# Designing a minibinder for a Dothideomycetes BTB domain-containing protein

Target sequence: MAAENFIRDLSKYLFAGNLSDLTLTFGEKSWQIHKALACCHSTWFEKAVIIIIIIFPFEKAVNSGFKESQSGVITLNDDPEFANAIDCIVSYFYNAGYNASQYDISESLLHAQVATMADKYDCASLYKLARTSFAGTVYAIESNDWIAVAAFIYNCTTTDSPAHQELRGLVVAAVAKRPSVLKSILQMEHESGLLRSTADLAIDLLLIRPYIWAG

Starting binder: GPTSYGEERYNRYLIDNMILELRQRAAADPANAPKYYEAIEILKDPRLTLAEKIARLKEVAAR

Structure prediction before any mutation:
């Protein structure tokens, strides 16, 4: 109780931007954050801070020699569609969670985006949270949402990453025993082109039905 | 979740982003461009561990 109040009060104070020492930028968005919080949750950020901020400090010029400004800056270079996922990473640093329902995309798609970015930025605790949340939302997924999620995951993952294989497995498992949803997906193939363009997905779908091939 | 294989792949993501950052800095700061280009070559060297890369980057920055 006392420890929870202490942590909550500190997190609120810092999340408001007080005492920030790092600027995170992504496209036109920026966040005023704290190195200690980013680095303790992500070894990617820890190493980025060392290389870009500590070793090679970058200062925007101030004529007087006084720094008006510059807490260090780290720029992320991902597809603009990941902006919501980056916002969720920042929220995680302060709140140990994120709110998937505040964005203008399905919760399943957001959780998939967060899991992908948490893996990329080596935020293991967030990856586990997002993967678990993703698994919980895809159980009752509808065909249109599944097509969007599957397209996303298979476009941004590879077969040589265990985290990526987990996400692909969850996508496929979501429809494995749901014939009406799978039938709808196949009926939509003419317009979506998903299976034509994504051989790995098509193969993974076939492999979840071993009784058909065992014959 | 991330594994030791995930850590190796993860270093590749980091290095790629750092190279992009240093290229942008070289363009924005031509007086120090040779230093940034040297740093980029150190980051690209597959024979160096990340710790060795960091040590060499510190030497470059100190000049």
């Amino acid at each position: 109780m006392a420890a929870e109040n202490f942590i909550r009060d500190l997190s609120k104070y810092l999340f408001a931007g007080n005492l920030s020492d790092l600027t995170l930028t992504f496209g036109e968005k920026s966040w005023q954050i704290h190195k200690a919080l980013a680095c303790c949750h992500s070894t990617w950020f820890e190493k980025a801070v060392i290389i870009i901020i500590i070793i090679f400090p970058f200062e925007k010029a101030v004529n007087s020699g006084f720094k008006e400004s510059q807490s260090g800056v780290i720029t992320l270079n991902d597809d603009p569609e990941f902006a919501n996922a980056i916002d969720c990473i920042v929220s995680y640093f302060y709140n140990a969670g994120y709110n998937a329902s505040q964005y203008d995309i399905s919760e399943s798609l957001l959780h998939a985006q967060v899991a992908t970015m948490a893996d990329k930025y080596d935020c293991a605790s967030l990856y586990k949270l997002a993967r678990t949340s993703f698994a919980g939302t895809v159980y009752a997924i509808e065909s249109n949402d599944w097509i969007a999620v599957a397209a996303f995951i298979y476009n941004c993952t590879t077969t040589d990453s265990p985290a990526h294989q987990e996400l692909r497995g969850l996508v496929v498992a979501a429809v494995a025993k749901r014939p009406s949803v799978l039938k709808s997906i196949l009926q939509m193939e003419h317009e979506s082109g998903l299976l034509r363009s994504t051989a790995d997905l098509a193969i993974d779908l076939l492999l979840i039905r071993p009784y058909i091939w065992a014959g | 979740g991330p594994t030791s294989y995930g850590e190796e792949r993860y270093n590749r993501y980091l290095i790629d982003n750092m190279i992009l950052e240093l290229r942008q800095r070289a363009a924005a700061d031509p007086a120090n461009a040779p230093k940034y280009y040297e740093a980029i070559e150190i980051l690209k060297d597959p024979r160096l561990t990340l710790a060795e890369k960091i040590a060499r980057l510190k030497e470059v920055a100190a000049r």

All structures and changes in binding described here are computed predictions, not measurements.

## Helix 1 and the N-terminal loop

Is the target predicted to be bound less tightly after the binder substitutions P2->I + L22->R?

Result: Yes, far less tightly in the prediction. Originally, P2 in the N-terminal loop only grazes target D122, while L22 in helix 1 rests against target I52. The variant cannot be placed reliably on the target. A charge beside isoleucine may be costly, but the two substitutions cannot be separated.

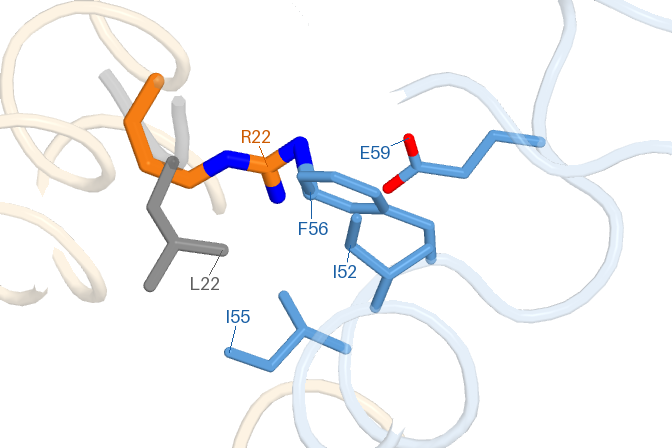
Binder L22->R near target I52, I55, F56 and E59, with the old side chain gray, the new one orange and target residues blue. Only one of the repeated predictions is pictured each time, with dashes for its possible hydrogen bonds; a bond that most other predictions lack is treated as absent in the text.

Would the L14->Y + R25->A variant be expected to bind better or worse than the parent sequence?

Result: Much worse, by prediction, with no dependable binding geometry. Both positions lie in helix 1. L14 nestles against target W44, K47 and A48, and R25 touches target I52 and F58 while hydrogen-bonding to the backbone of I52 and F56. Tyrosine may fit poorly, and alanine cannot make those bonds.

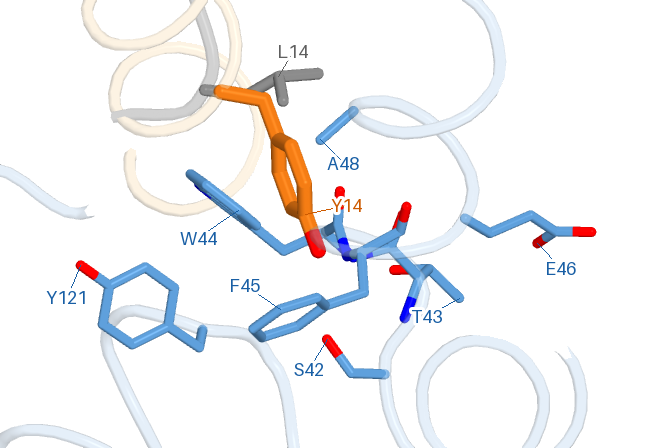
Binder L14->Y near target W44, F45 and A48, with the variant overlaid on the earlier pose.

## Helices 2 and 3 and their surroundings

Does P2->R + K58->V improve predicted complementarity with the target?

Result: No, predicted binding worsens sharply, and no convincing complex emerges. In the parent sequence, K58 in helix 3 lies against target I55. Valine has less reach and favors helices less, though losing the rigid loop proline could also matter.

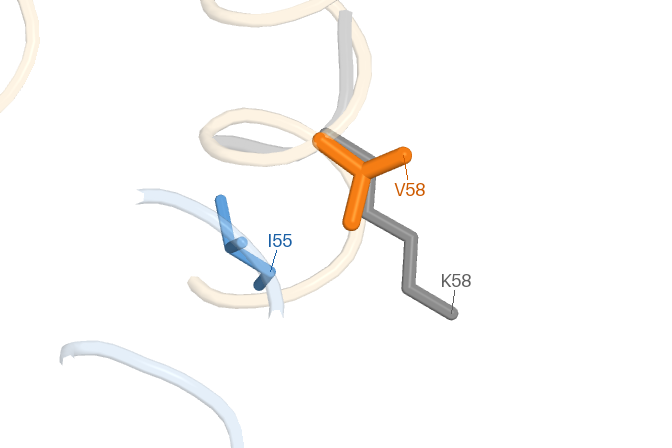
Binder K58->V near target I55, with the variant overlaid on the earlier pose.

Would the Y36->W + I54->V variant be predicted to bind more weakly than the parent sequence, or more strongly?

Result: Far more weakly, most likely. Y36 in helix 2 leans on target F56, and binder I54 in helix 3 skims target I50, I51 and I55. The variant's placement is too uncertain to show why these chemically modest changes fare so poorly. The starting binder remains the parent sequence.

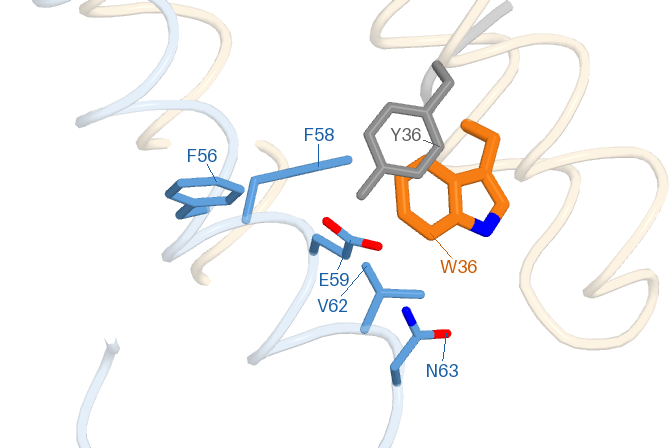
Binder Y36->W near target F56, F58 and E59.

## Helix 1 and the isoleucine-rich surface

Is the target predicted to be bound less tightly after M18->Q + E21->M?

Result: No, more tightly in the model. In helix 1, M18 touches target W44, A48, I51 and I52. Q18 keeps the A48 and I51 contacts and hydrogen-bonds to the I52 backbone. M21 gives up glutamate's bond to the target T75 backbone but keeps touching I52 and adds I74.

Replacing a charge beside these isoleucines with a nonpolar chain plausibly helps, although neither substitution is tested alone. Both are carried forward.

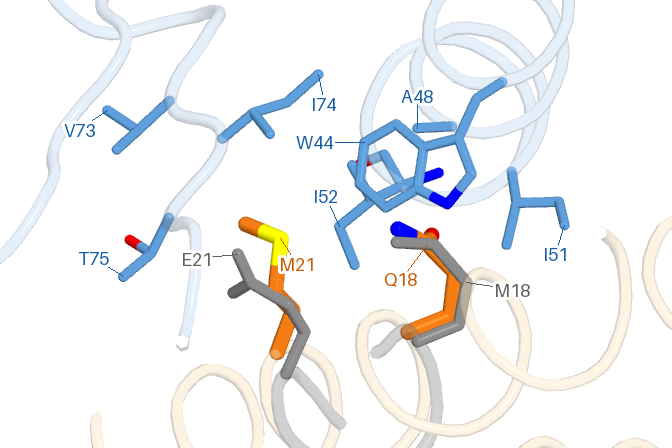
Binder M18->Q + E21->M near target A48, I51, I52, I74 and T75.

Would the Y10->T + K58->R variant be expected to bind better or worse than the parent sequence?

Result: Better, according to the prediction. Y10 in helix 1 touches target D122 and hydrogen-bonds to D119, whereas the smaller T10 sits against target W44 and D122. Position 58 stays long and positive but moves from target I55 to I54.

The binder shifts, bringing its M21, L22 and R25 onto target I55 and breaking Q18's backbone bond. The gain may come from this overall repositioning. This variant becomes the parent sequence.

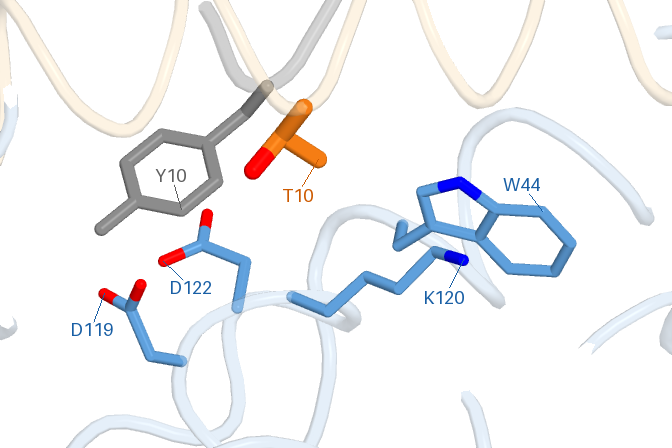
Binder Y10->T near target W44, D119, K120 and D122.

Does L22->W + A61->M improve predicted complementarity with the target?

Result: No, predicted binding is about unchanged. W22 meets target I55 just as leucine does. In helix 3, M61 adds target I55 to alanine's contacts with I54 and F58, but binder M21 and R25 lose I55. The extra nonpolar bulk seems only to redistribute contacts, and it is not kept.

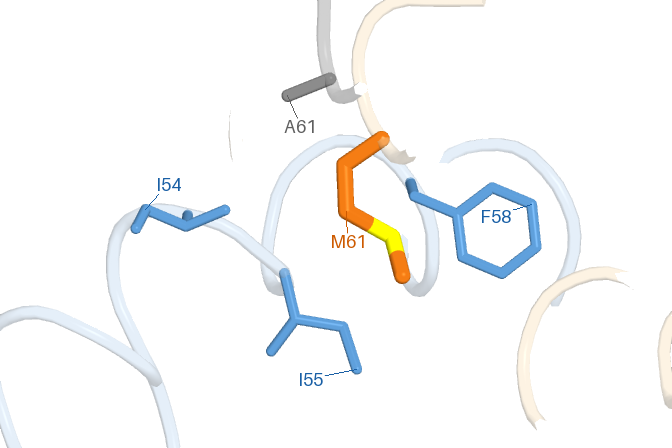
Binder A61->M near target I54, I55 and F58.

Would the Y13->S + D29->N variant be predicted to bind more weakly than the parent sequence, or more strongly?

Result: More strongly, most likely. In helix 1, S13 trades tyrosine's contact with target K120 for a hydrogen bond to target W44. In the following loop, D29 hardly reaches target E59, but N29 rests against it and hydrogen-bonds to it. Binder Y36 also gains contact with E59.

An amide can donate a hydrogen bond where aspartate would repel glutamate, which may explain part of the gain. Both substitutions join the parent sequence.

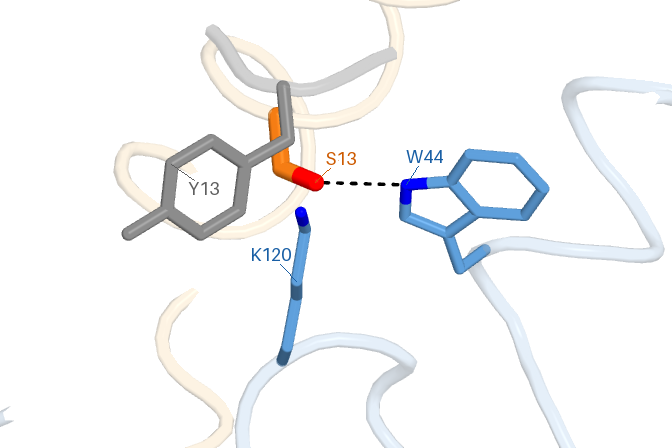
Binder Y13->S near target W44 and K120.

Is the target predicted to be bound less tightly after R25->D + I54->L?

Result: No, about equally tightly in the model. In the current pose R25 only brushes target I55, as does D25, which may explain why reversing the charge is tolerated. Binder L54 keeps its contact with target I54 and adds I51, while binder L57 loses I51. The parent sequence stays.

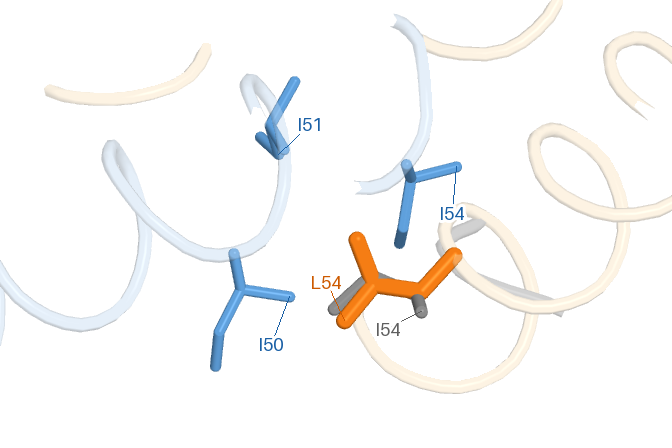
Binder I54->L near target I50, I51 and I54.

## Around target W44 and K47, and nearby helix contacts

Would the L14->I + L22->F variant be expected to bind better or worse than the parent sequence?

Result: Far worse, by prediction. I14 keeps target W44 and K47 but exchanges A48 for I51. F22 settles onto target I55 and F58, where leucine makes only slight contact with I55. The binder shifts, and its N29 leaves target E59. Isoleucine branches next to the backbone and may suit this helix position less well, though F22 could contribute.

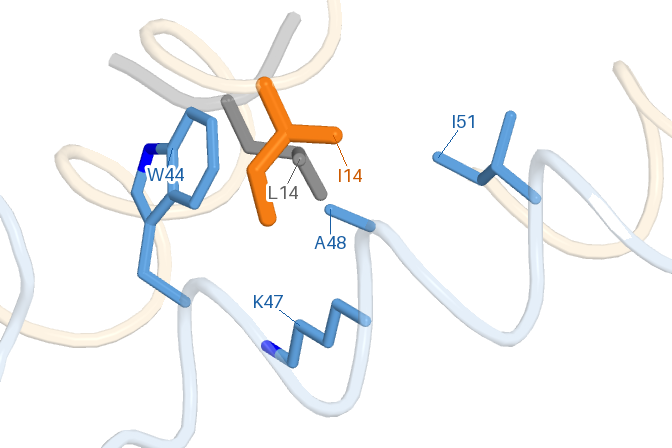
Binder L14->I near target W44, K47, A48 and I51.

Does S4->A + L50->A improve predicted complementarity with the target?

Result: No, predicted binding falls steeply. Position 4, in the N-terminal loop, has no stable target contact with either residue. L50 in helix 3 lies against target K47, whereas A50 loses it and merely grazes target I54. Binder L57 also loses target I51. Alanine is probably too short to cover the lysine's hydrocarbon stem.

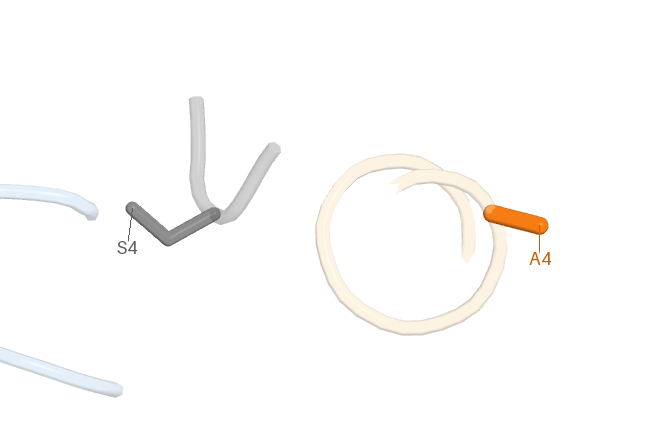
Binder S4->A, with the old binder overlaid on the new pose and no target residue close enough to draw.

Would the L14->W + N32->G variant be predicted to bind more weakly than the parent sequence, or more strongly?

Result: More weakly, most likely. W14 retains leucine's contacts and adds target I51 and a hydrogen bond to the K47 backbone. In helix 2, G32 gives up asparagine's contact with target E59, and binder N29 loses E59 too. The large ring may disturb the fit, or glycine may loosen the helix.

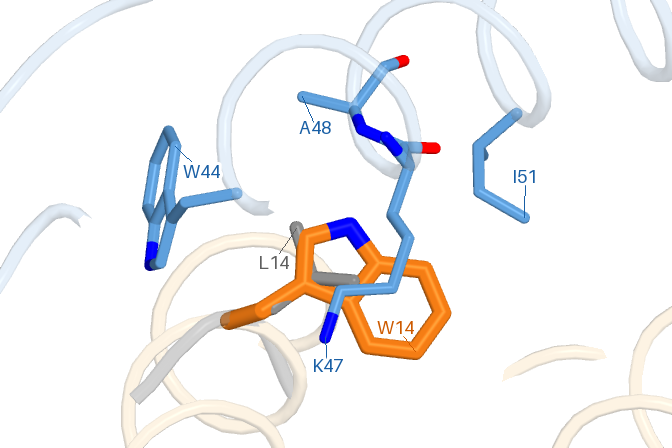
Binder L14->W near target W44, K47, A48 and I51.

Is the target predicted to be bound less tightly after L14->I + V60->A?

Result: Yes, much less tightly in the model. I14 still touches target W44, K47 and A48, and A60 in helix 3 still touches target F58. Elsewhere, binder M21 loses target I55 and N29 loses E59. The local contacts do not explain the drop, but a second large loss involving I14 casts suspicion on its shape.

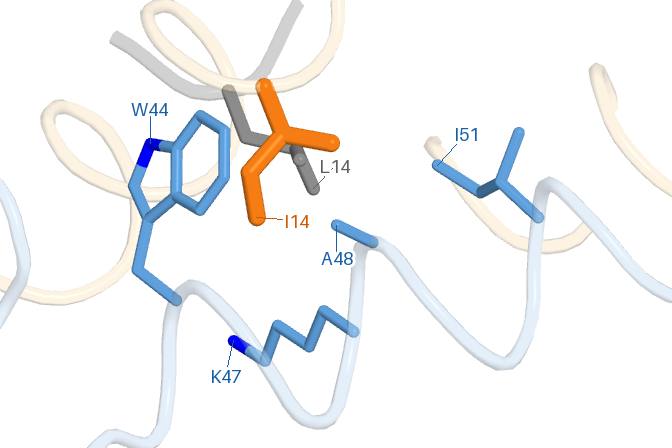
Binder L14->I beside target W44, K47, A48 and I51.

Would the T10->S + L50->H variant be expected to bind better or worse than the parent sequence?

Result: Neither; the prediction is about the same. S10 exchanges threonine's contacts with target W44 and D122 for a hydrogen bond to the K120 backbone. H50 lies against target K47 as leucine does, suggesting that size matters more there than a purely nonpolar character. Neither substitution is kept.

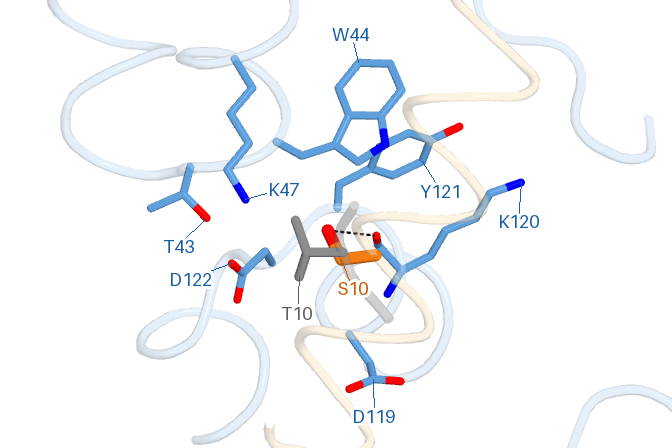
Binder T10->S near target W44, K120 and D122.

Does L50->G + L57->I improve predicted complementarity with the target?

Result: No, predicted binding deteriorates greatly. Without a side chain, G50 loses target K47. In the same helix, position 57 moves from target I51 to I55 and F58. The binder shifts, and N29 parts from target E59. As with alanine at 50, leaving K47 uncovered is a plausible cause, though I57 may share responsibility.

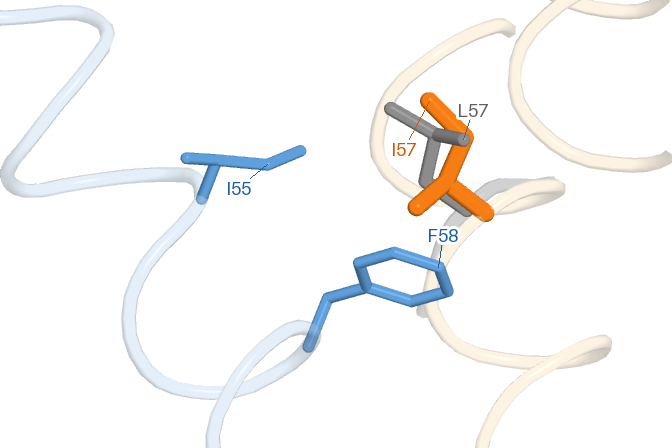
Binder L57->I near target I55 and F58, with the old binder overlaid on the new pose.

## Along helix 1 and its flanks

Would the S4->A + R25->Y variant be predicted to bind more weakly than the parent sequence, or more strongly?

Result: More weakly, most likely. Position 4 again makes no lasting contact. Y25 presses on target I55, which arginine only skims, but binder M21 loses I55, Y36 loses target E59 and A39 loses target F58. The ring may gain its contact at the expense of the wider fit, although an indirect effect of A4 remains possible.

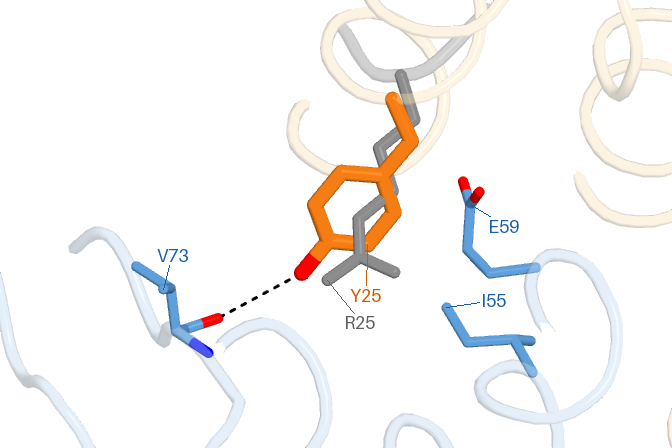
Binder R25->Y near target I55, E59 and V73.

Is the target predicted to be bound less tightly after L14->M + Q18->F?

Result: No, about equally tightly by prediction. M14 keeps target W44, K47 and A48 and adds I51. F18 extends glutamine's contact with target I51 to A48 and I52. These nonpolar gains may offset binder M21 losing target I55 and N29 losing E59. Flexible methionine seems able to stand in for leucine, but the parent sequence is retained.

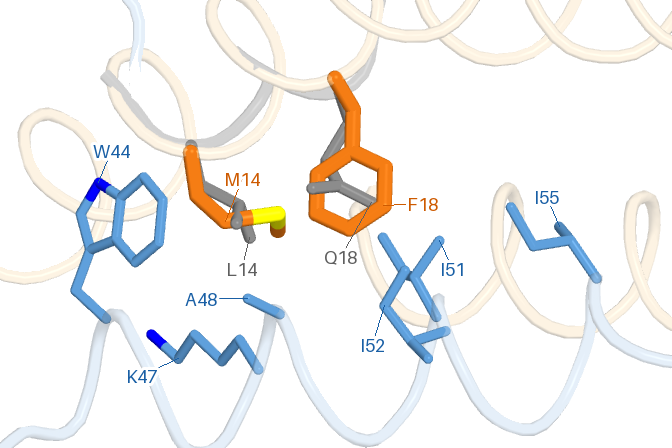
Binder L14->M + Q18->F near target W44, K47, A48, I51 and I52.

Would the R9->H + R58->A variant be expected to bind better or worse than the parent sequence?

Result: Much worse, in the prediction. R9 in helix 1 forms a salt bridge with target D119, which the shorter, mostly neutral histidine scarcely reaches. A58 retains little of arginine's contact with target I54, and binder N29 and N32 lose target E59. Either lost arginine could account for the decline.

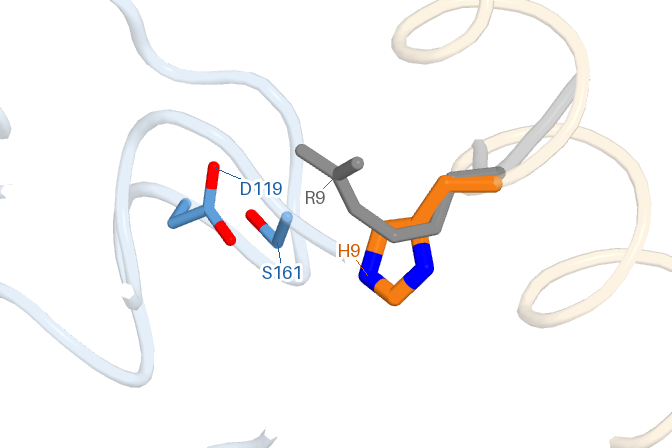
Binder R9->H near target D119 and S161.

## What the target wants from a binder

The best design carries Y10->T + Y13->S + M18->Q + E21->M + D29->N + K58->R. It is predicted to bind far better than the starting binder, and its interface is modelled with confidence.

Final binder: GPTSYGEERTNRSLIDNQILMLRQRAAANPANAPKYYEAIEILKDPRLTLAEKIARLREVAAR

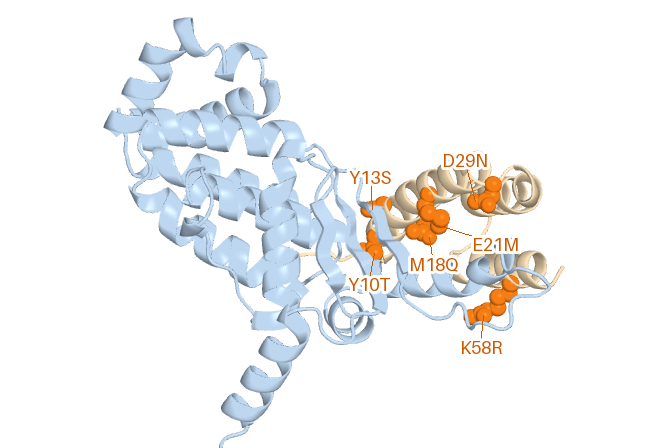
The final complex, with the target pale blue, the binder pale orange and side chains that differ from the start as orange spheres.

Because substitutions come in pairs, preferences at single positions are inferences. In helix 1, the predictions favor leucine at 14 against target W44, K47 and A48, with methionine tolerated. They favor small hydroxyl-bearing residues at 10 and 13 near target W44, and arginine at 9 opposite target D119. Binder N11 and N17 add hydrogen bonds to target K47 and the T75 backbone.

Along the target's isoleucine-rich surface, the favored design places Q18 and L57 on I51, M21 on I55, and binder I54 and R58 on target I54. Position 50 appears to need enough bulk to cover target K47, supplied by leucine or histidine. Binder K35, Y36, A39, V60 and A61 surround target F58, while a neutral hydrogen-bond donor at 29 suits target E59.

The predictions argue against isoleucine or aromatic rings at 14, alanine or glycine at 50, short side chains at 58, and giving up the salt bridge at 9. Extra bulk at 22, 25 or 61 brings no predicted gain in these variants, so added local contact is worth pursuing only when the rest of the interface stays in place.